Student: The target is a thiamine-binding protein domain-containing protein from Bacillota: MTKINASIAVQVLPMTADKEDIIRIVDHVIAYIEASGVTYQVGAFESTLEGDYDKLMTVLKALPLVAAEITDIPVMLYTKINMVPNGEVLTIAQKTDKYL

The starting minibinder is: SAGSIIDTDAADPAGNRIILELLESGLFRVRLASGDIVYARYDPDNDRVVVPAEEAAKFLTAEQIESIFRRAKRIVLAQ

Tutor: All the complex structures here are predictions, and each effect on binding is computed from them, not measured.

Student: What do P52G and E54N do to the binder?

Tutor: Together they are predicted to be beneficial. In this binder loop, P52 rests against target A31, E34 and A35, which glycine only grazes. E54 has no steady partner, whereas N54 hydrogen-bonds to target H28 and takes over from binder E55 against target A31. The binder's A53 backbone also bonds to target E34, and its R41 reaches target G37. This becomes the template, the design we build on.

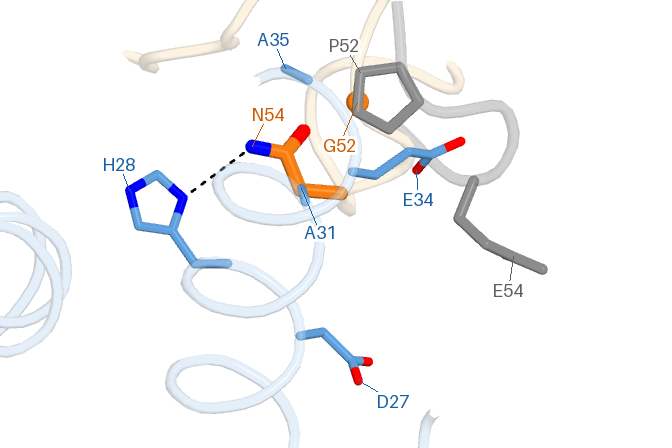
P52G and E54N by target D27, H28, A31, E34 and A35, with old side chains gray, new ones orange and target residues blue. In every panel, a dashed line is a polar contact in that particular model; some don't hold up in repeat predictions, and the text doesn't count them.

Student: What about E24P?

Tutor: It is predicted to be strongly deleterious. The loop glutamate forms a salt bridge with target K55, while the variant has no reliable pose. Proline removes the charge and constrains the backbone, and either could matter.

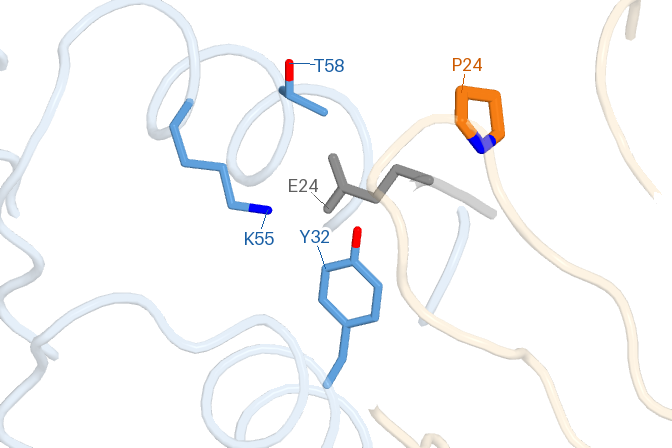
E24P overlaid on the template's pose, with target Y32, K55 and T58.

Student: And I37V, A40L and R41M together?

Tutor: That variant is predicted to bind far more weakly, with no dependable placement. Along the template's fourth strand, I37 meets target H28 and E69, A40 grazes target A35, and R41 hydrogen-bonds to that alanine's backbone. Methionine cannot donate that bond, but all three mutations are suspects.

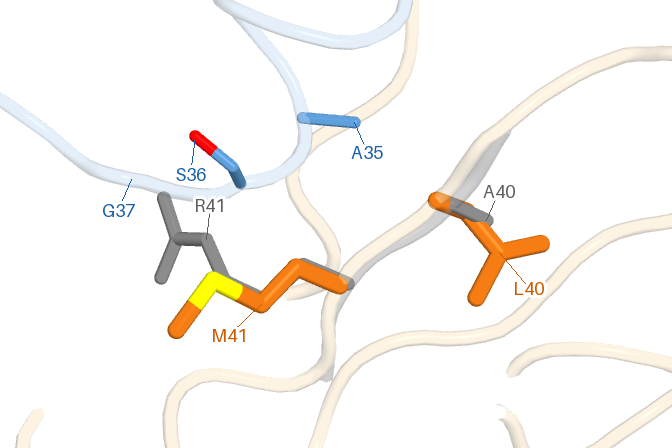
R41M and A40L overlaid on the template's pose, with target A35, S36 and G37.

Student: How does the step with S25P, V51I and F59K go?

Tutor: It is predicted to be beneficial, and the template takes all three. The contacts don't explain why: binder position 51, in the fifth strand, only brushes target E34 before and after, while loop position 25 and helix position 59 stay without steady partners.

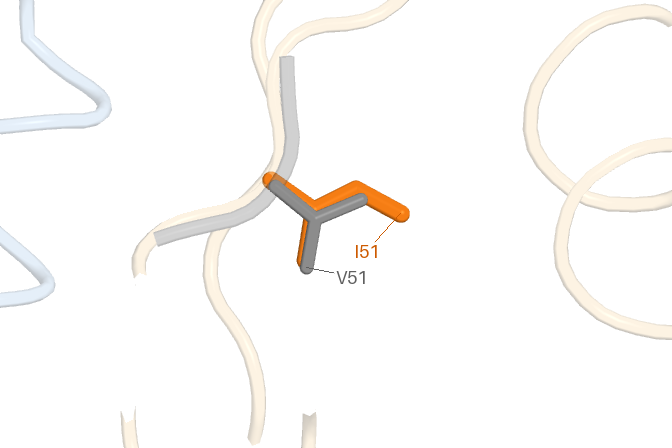
V51I, with no target residue close enough to draw.

Student: What does I37M do alone?

Tutor: It is predicted to be deleterious. Isoleucine lies against target H28 and E69, but methionine keeps only E69. The branched side chain probably fits beside the histidine better than a flexible one, and I37 stays.

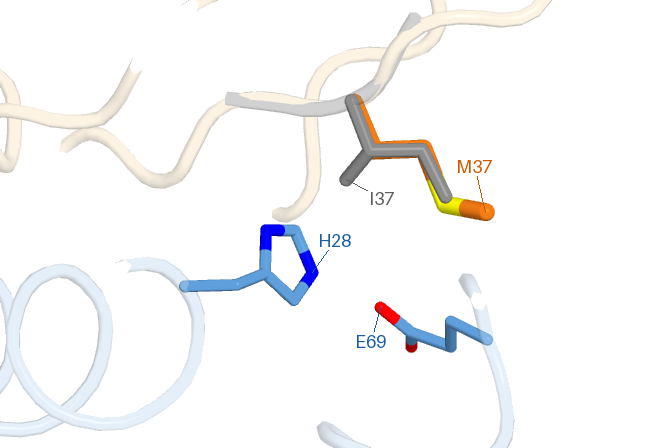
I37M beside target H28 and E69.

Student: Suppose R41L comes with the reversions I51V and G52P?

Tutor: Predicted binding is much weaker, and the pose is uncertain. Binder positions 51 and 52 touch the target only lightly in the template, but R41 contacts target A35 and G37, and leucine cannot supply its hydrogen bond. This step doesn't separate the causes.

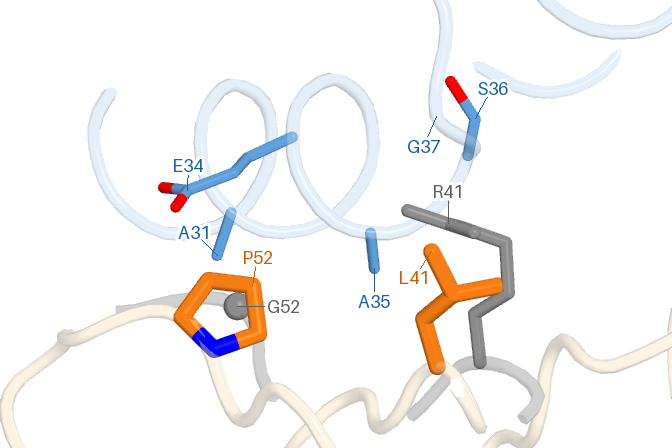
R41L and G52P with target A31, E34, A35, S36 and G37.

Student: What happens with E24Y, Y39H and R41H?

Tutor: The combination is predicted to be strongly deleterious. Binder Y24 touches target T58 and A62 but gives up the salt bridge to K55. On the fourth strand, H39 keeps tyrosine's contact with target Y32 and hydrogen bond to E69, yet loses H28 and V66. Binder H41 only skims target A35 and S36, and binder N54 loses its hydrogen bond. The damage may be cumulative.

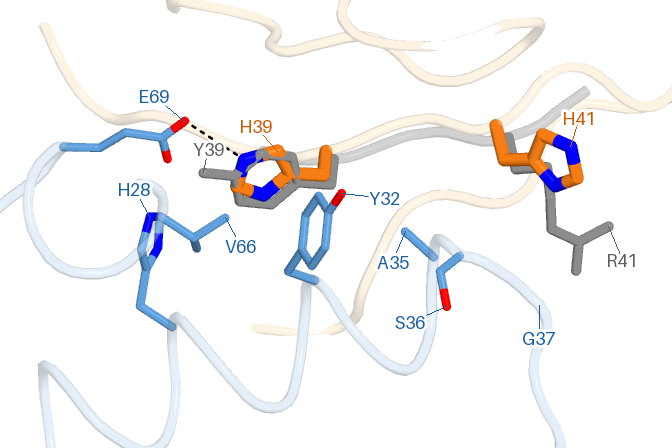
Y39H and R41H with target H28, Y32, A35, S36, G37, V66 and E69.

Student: And E66A?

Tutor: It is predicted to be neutral, so the template is unchanged. Neither side chain, in the binder's second helix, steadily engages the target.

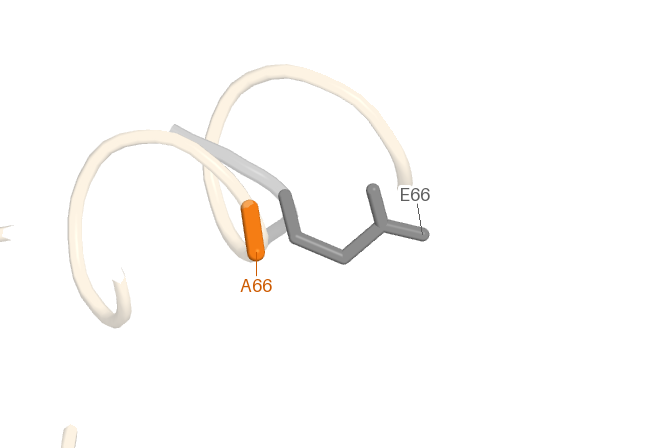
E66A, with no target residue near enough to show.

Student: How do Y39N and I51L fare?

Tutor: The variant is predicted to bind much more weakly, and cannot be placed reliably. Binder I51 hardly reaches target E34, whereas Y39 spans target H28, Y32, V66 and E69. Losing the ring is the likelier cause, though it isn't isolated.

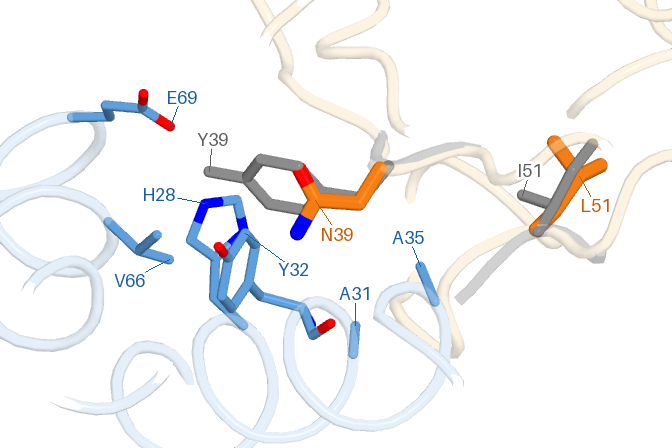
Y39N and I51L overlaid on the template's pose, with target H28, A31, Y32, A35, V66 and E69.

Student: What about N54S?

Tutor: The prediction is neutral, and N54 stays. Serine loses the hydrogen bond to target H28 and only grazes A31, suggesting that this bond is dispensable.

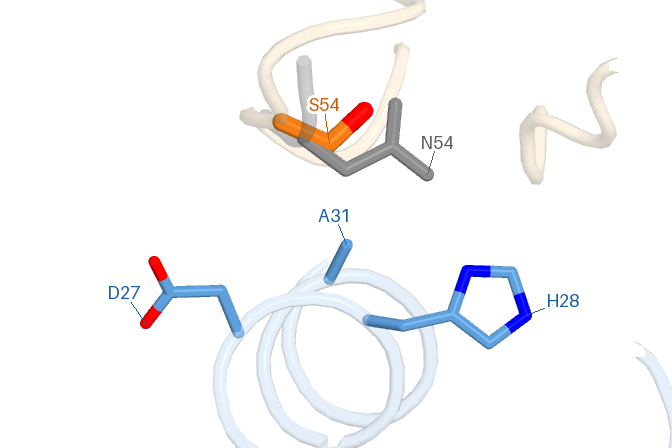
N54S beside target D27, H28 and A31.

Student: And G52P by itself?

Tutor: It is predicted to be strongly deleterious. Proline regains its packing against target A31, E34 and A35, but the binder's A53 backbone loses its hydrogen bond to target E34. Glycine may allow a loop shape worth more than the extra packing.

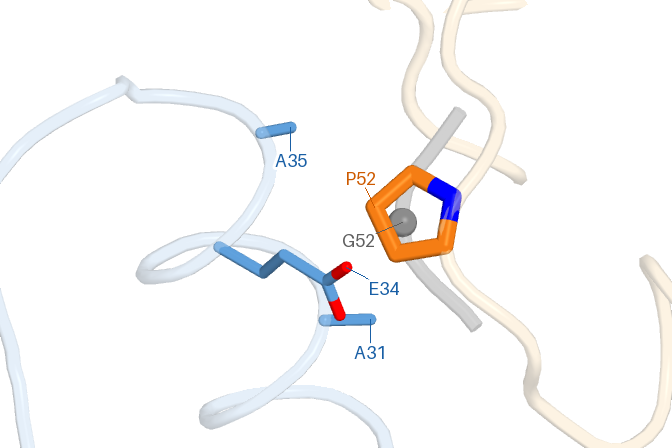
G52P beside target A31, E34 and A35.

Student: What comes of I37F, Y39Q and A53K?

Tutor: Much weaker binding is predicted, without a trustworthy pose. Binder A53 bonds to target E34 through its backbone, which lysine could also do. I would sooner suspect added bulk at 37 or the missing ring at 39, both beside target H28 and E69.

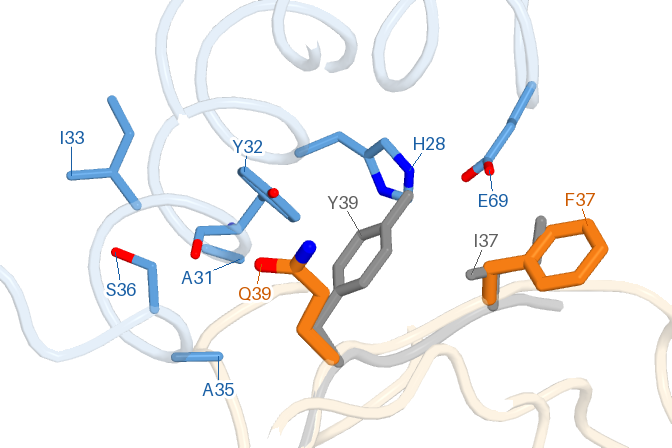
Y39Q and I37F overlaid on the template's pose, with target H28, A31, Y32, I33, A35, S36 and E69.

Student: And I37N with Y39K?

Tutor: This pair is also predicted to be strongly deleterious, leaving the placement unresolved. Both original side chains cover target H28, and a small amide and a charged chain probably replace their nonpolar surface poorly.

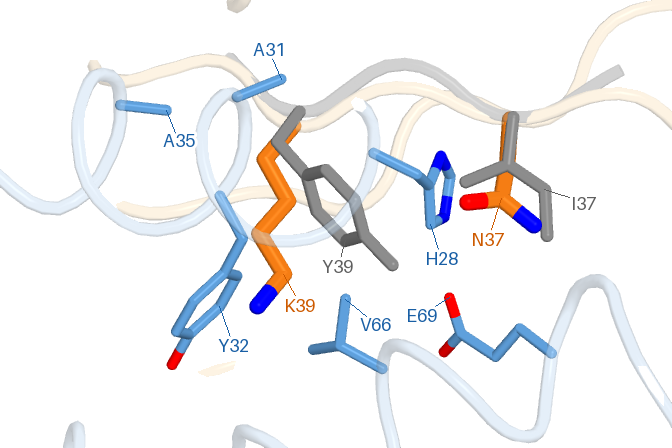
Y39K and I37N overlaid on the template's pose, with target H28, A31, Y32, A35, V66 and E69.

Student: How about L27M with Y39L?

Tutor: It is predicted to bind far more weakly, and no convincing pose emerges. In the template, loop residue L27 sits against target Y32, A35 and S36. Leucine at 39 is hydrophobic but lacks tyrosine's ring and the hydroxyl for target E69. That may explain the loss, though L27M could contribute.

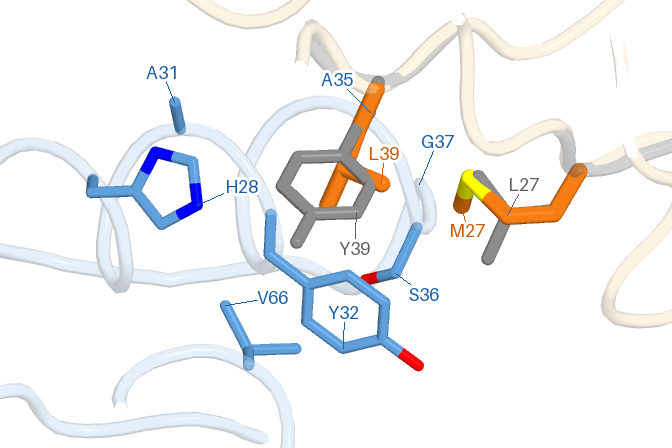
Y39L and L27M overlaid on the template's pose, with target H28, A31, Y32, A35, S36, G37 and V66.

Student: What does N54G do?

Tutor: It is predicted to be deleterious. Its contacts with target H28 and A31 disappear, although binder E24 gains a hydrogen bond to target Y32. Since serine is tolerated, the cost may come from a looser loop or from having no side chain near target A31.

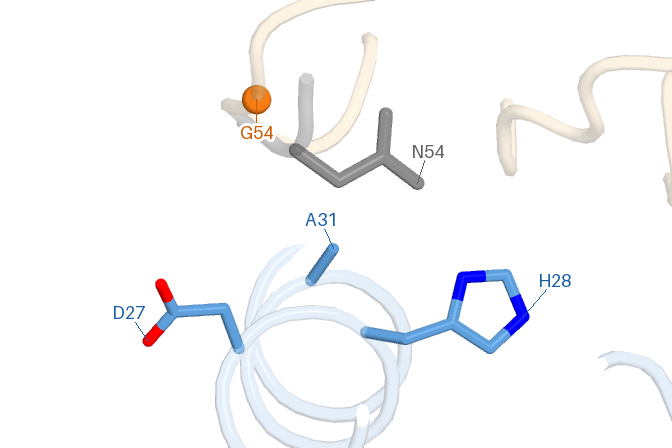
N54G beside target D27, H28 and A31.

Student: And N54S paired with I18L?

Tutor: This step is predicted to be neutral, so neither is kept. Binder loop position 18 has no steady partner either way, and serine again drops the bond to target H28 while brushing A31.

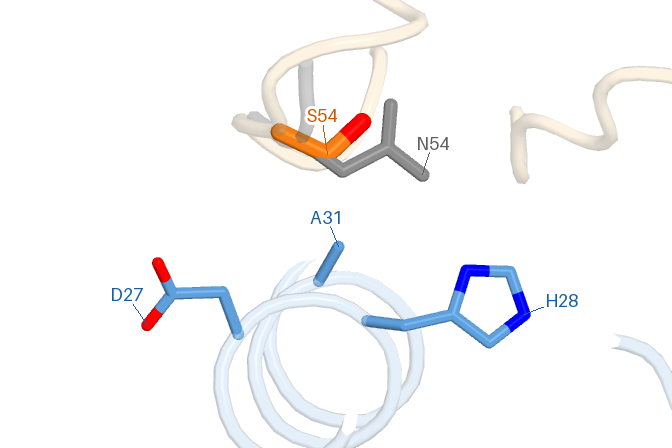
N54S with target D27, H28 and A31.

Student: What about L27G?

Tutor: The variant is predicted to bind more tightly and becomes the template. Leucine's contacts with target Y32, A35 and S36 shrink to a light touch on A35. However, binder L23 now meets target Y32, and binder P25 meets target S36 and K55. Removing the side chain may let the loop settle closer. The gain comes despite binder R41 losing its bond to target A35 and contact with G37, and binder A53 losing its bond to target E34.

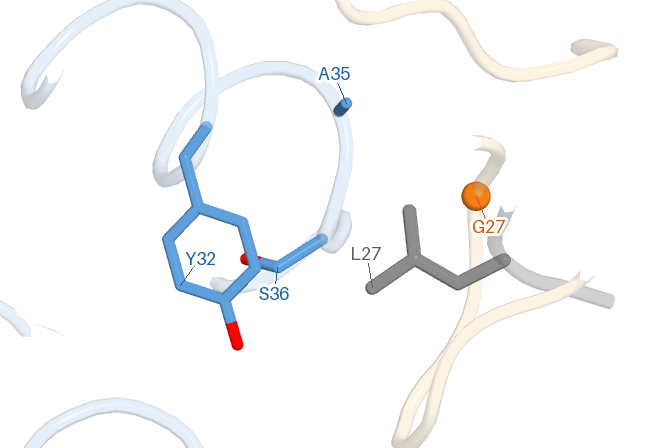
L27G beside target Y32, A35 and S36.

Student: Which design is best overall?

Tutor: The one carrying S25P, L27G, V51I, P52G, E54N and F59K, which has a confidently modelled interface and is predicted to bind far more tightly than the start: SAGSIIDTDAADPAGNRIILELLEPGGFRVRLASGDIVYARYDPDNDRVVIGANEAAKKLTAEQIESIFRRAKRIVLAQ

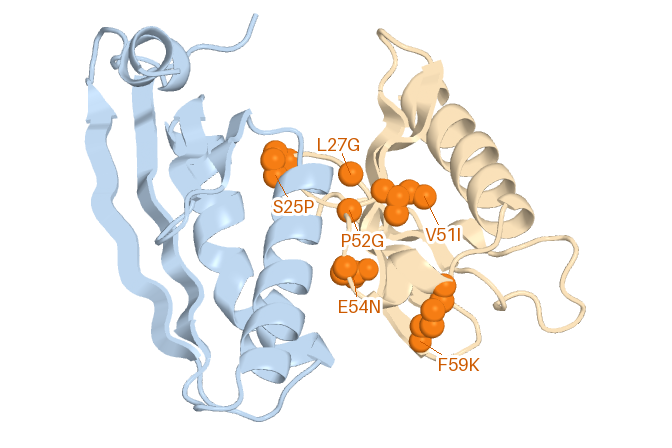
The final complex, with the target pale blue, the binder pale orange and side chains that differ from the start as orange spheres.

Student: So what does this target want from a binder?

Tutor: The predictions favor a strand and loops fitted closely against its helices. Binder Y39 is central, covering target H28, A31, Y32, A35 and V66 and hydrogen-bonding to E69, with the binder's branched I37 beside it. Binder R29 and R41 end up in salt bridges with target E69 and E34, respectively. Every replacement of Y39 or R41 fares badly, though always alongside other mutations.

In the binder's loops, the predictions favor glycine at 27 and 52, nonpolar packing from L23 and P25, and a small polar residue, asparagine or serine, at 54. They disfavor proline at 24 or 52, methionine at 37 and glycine at 54.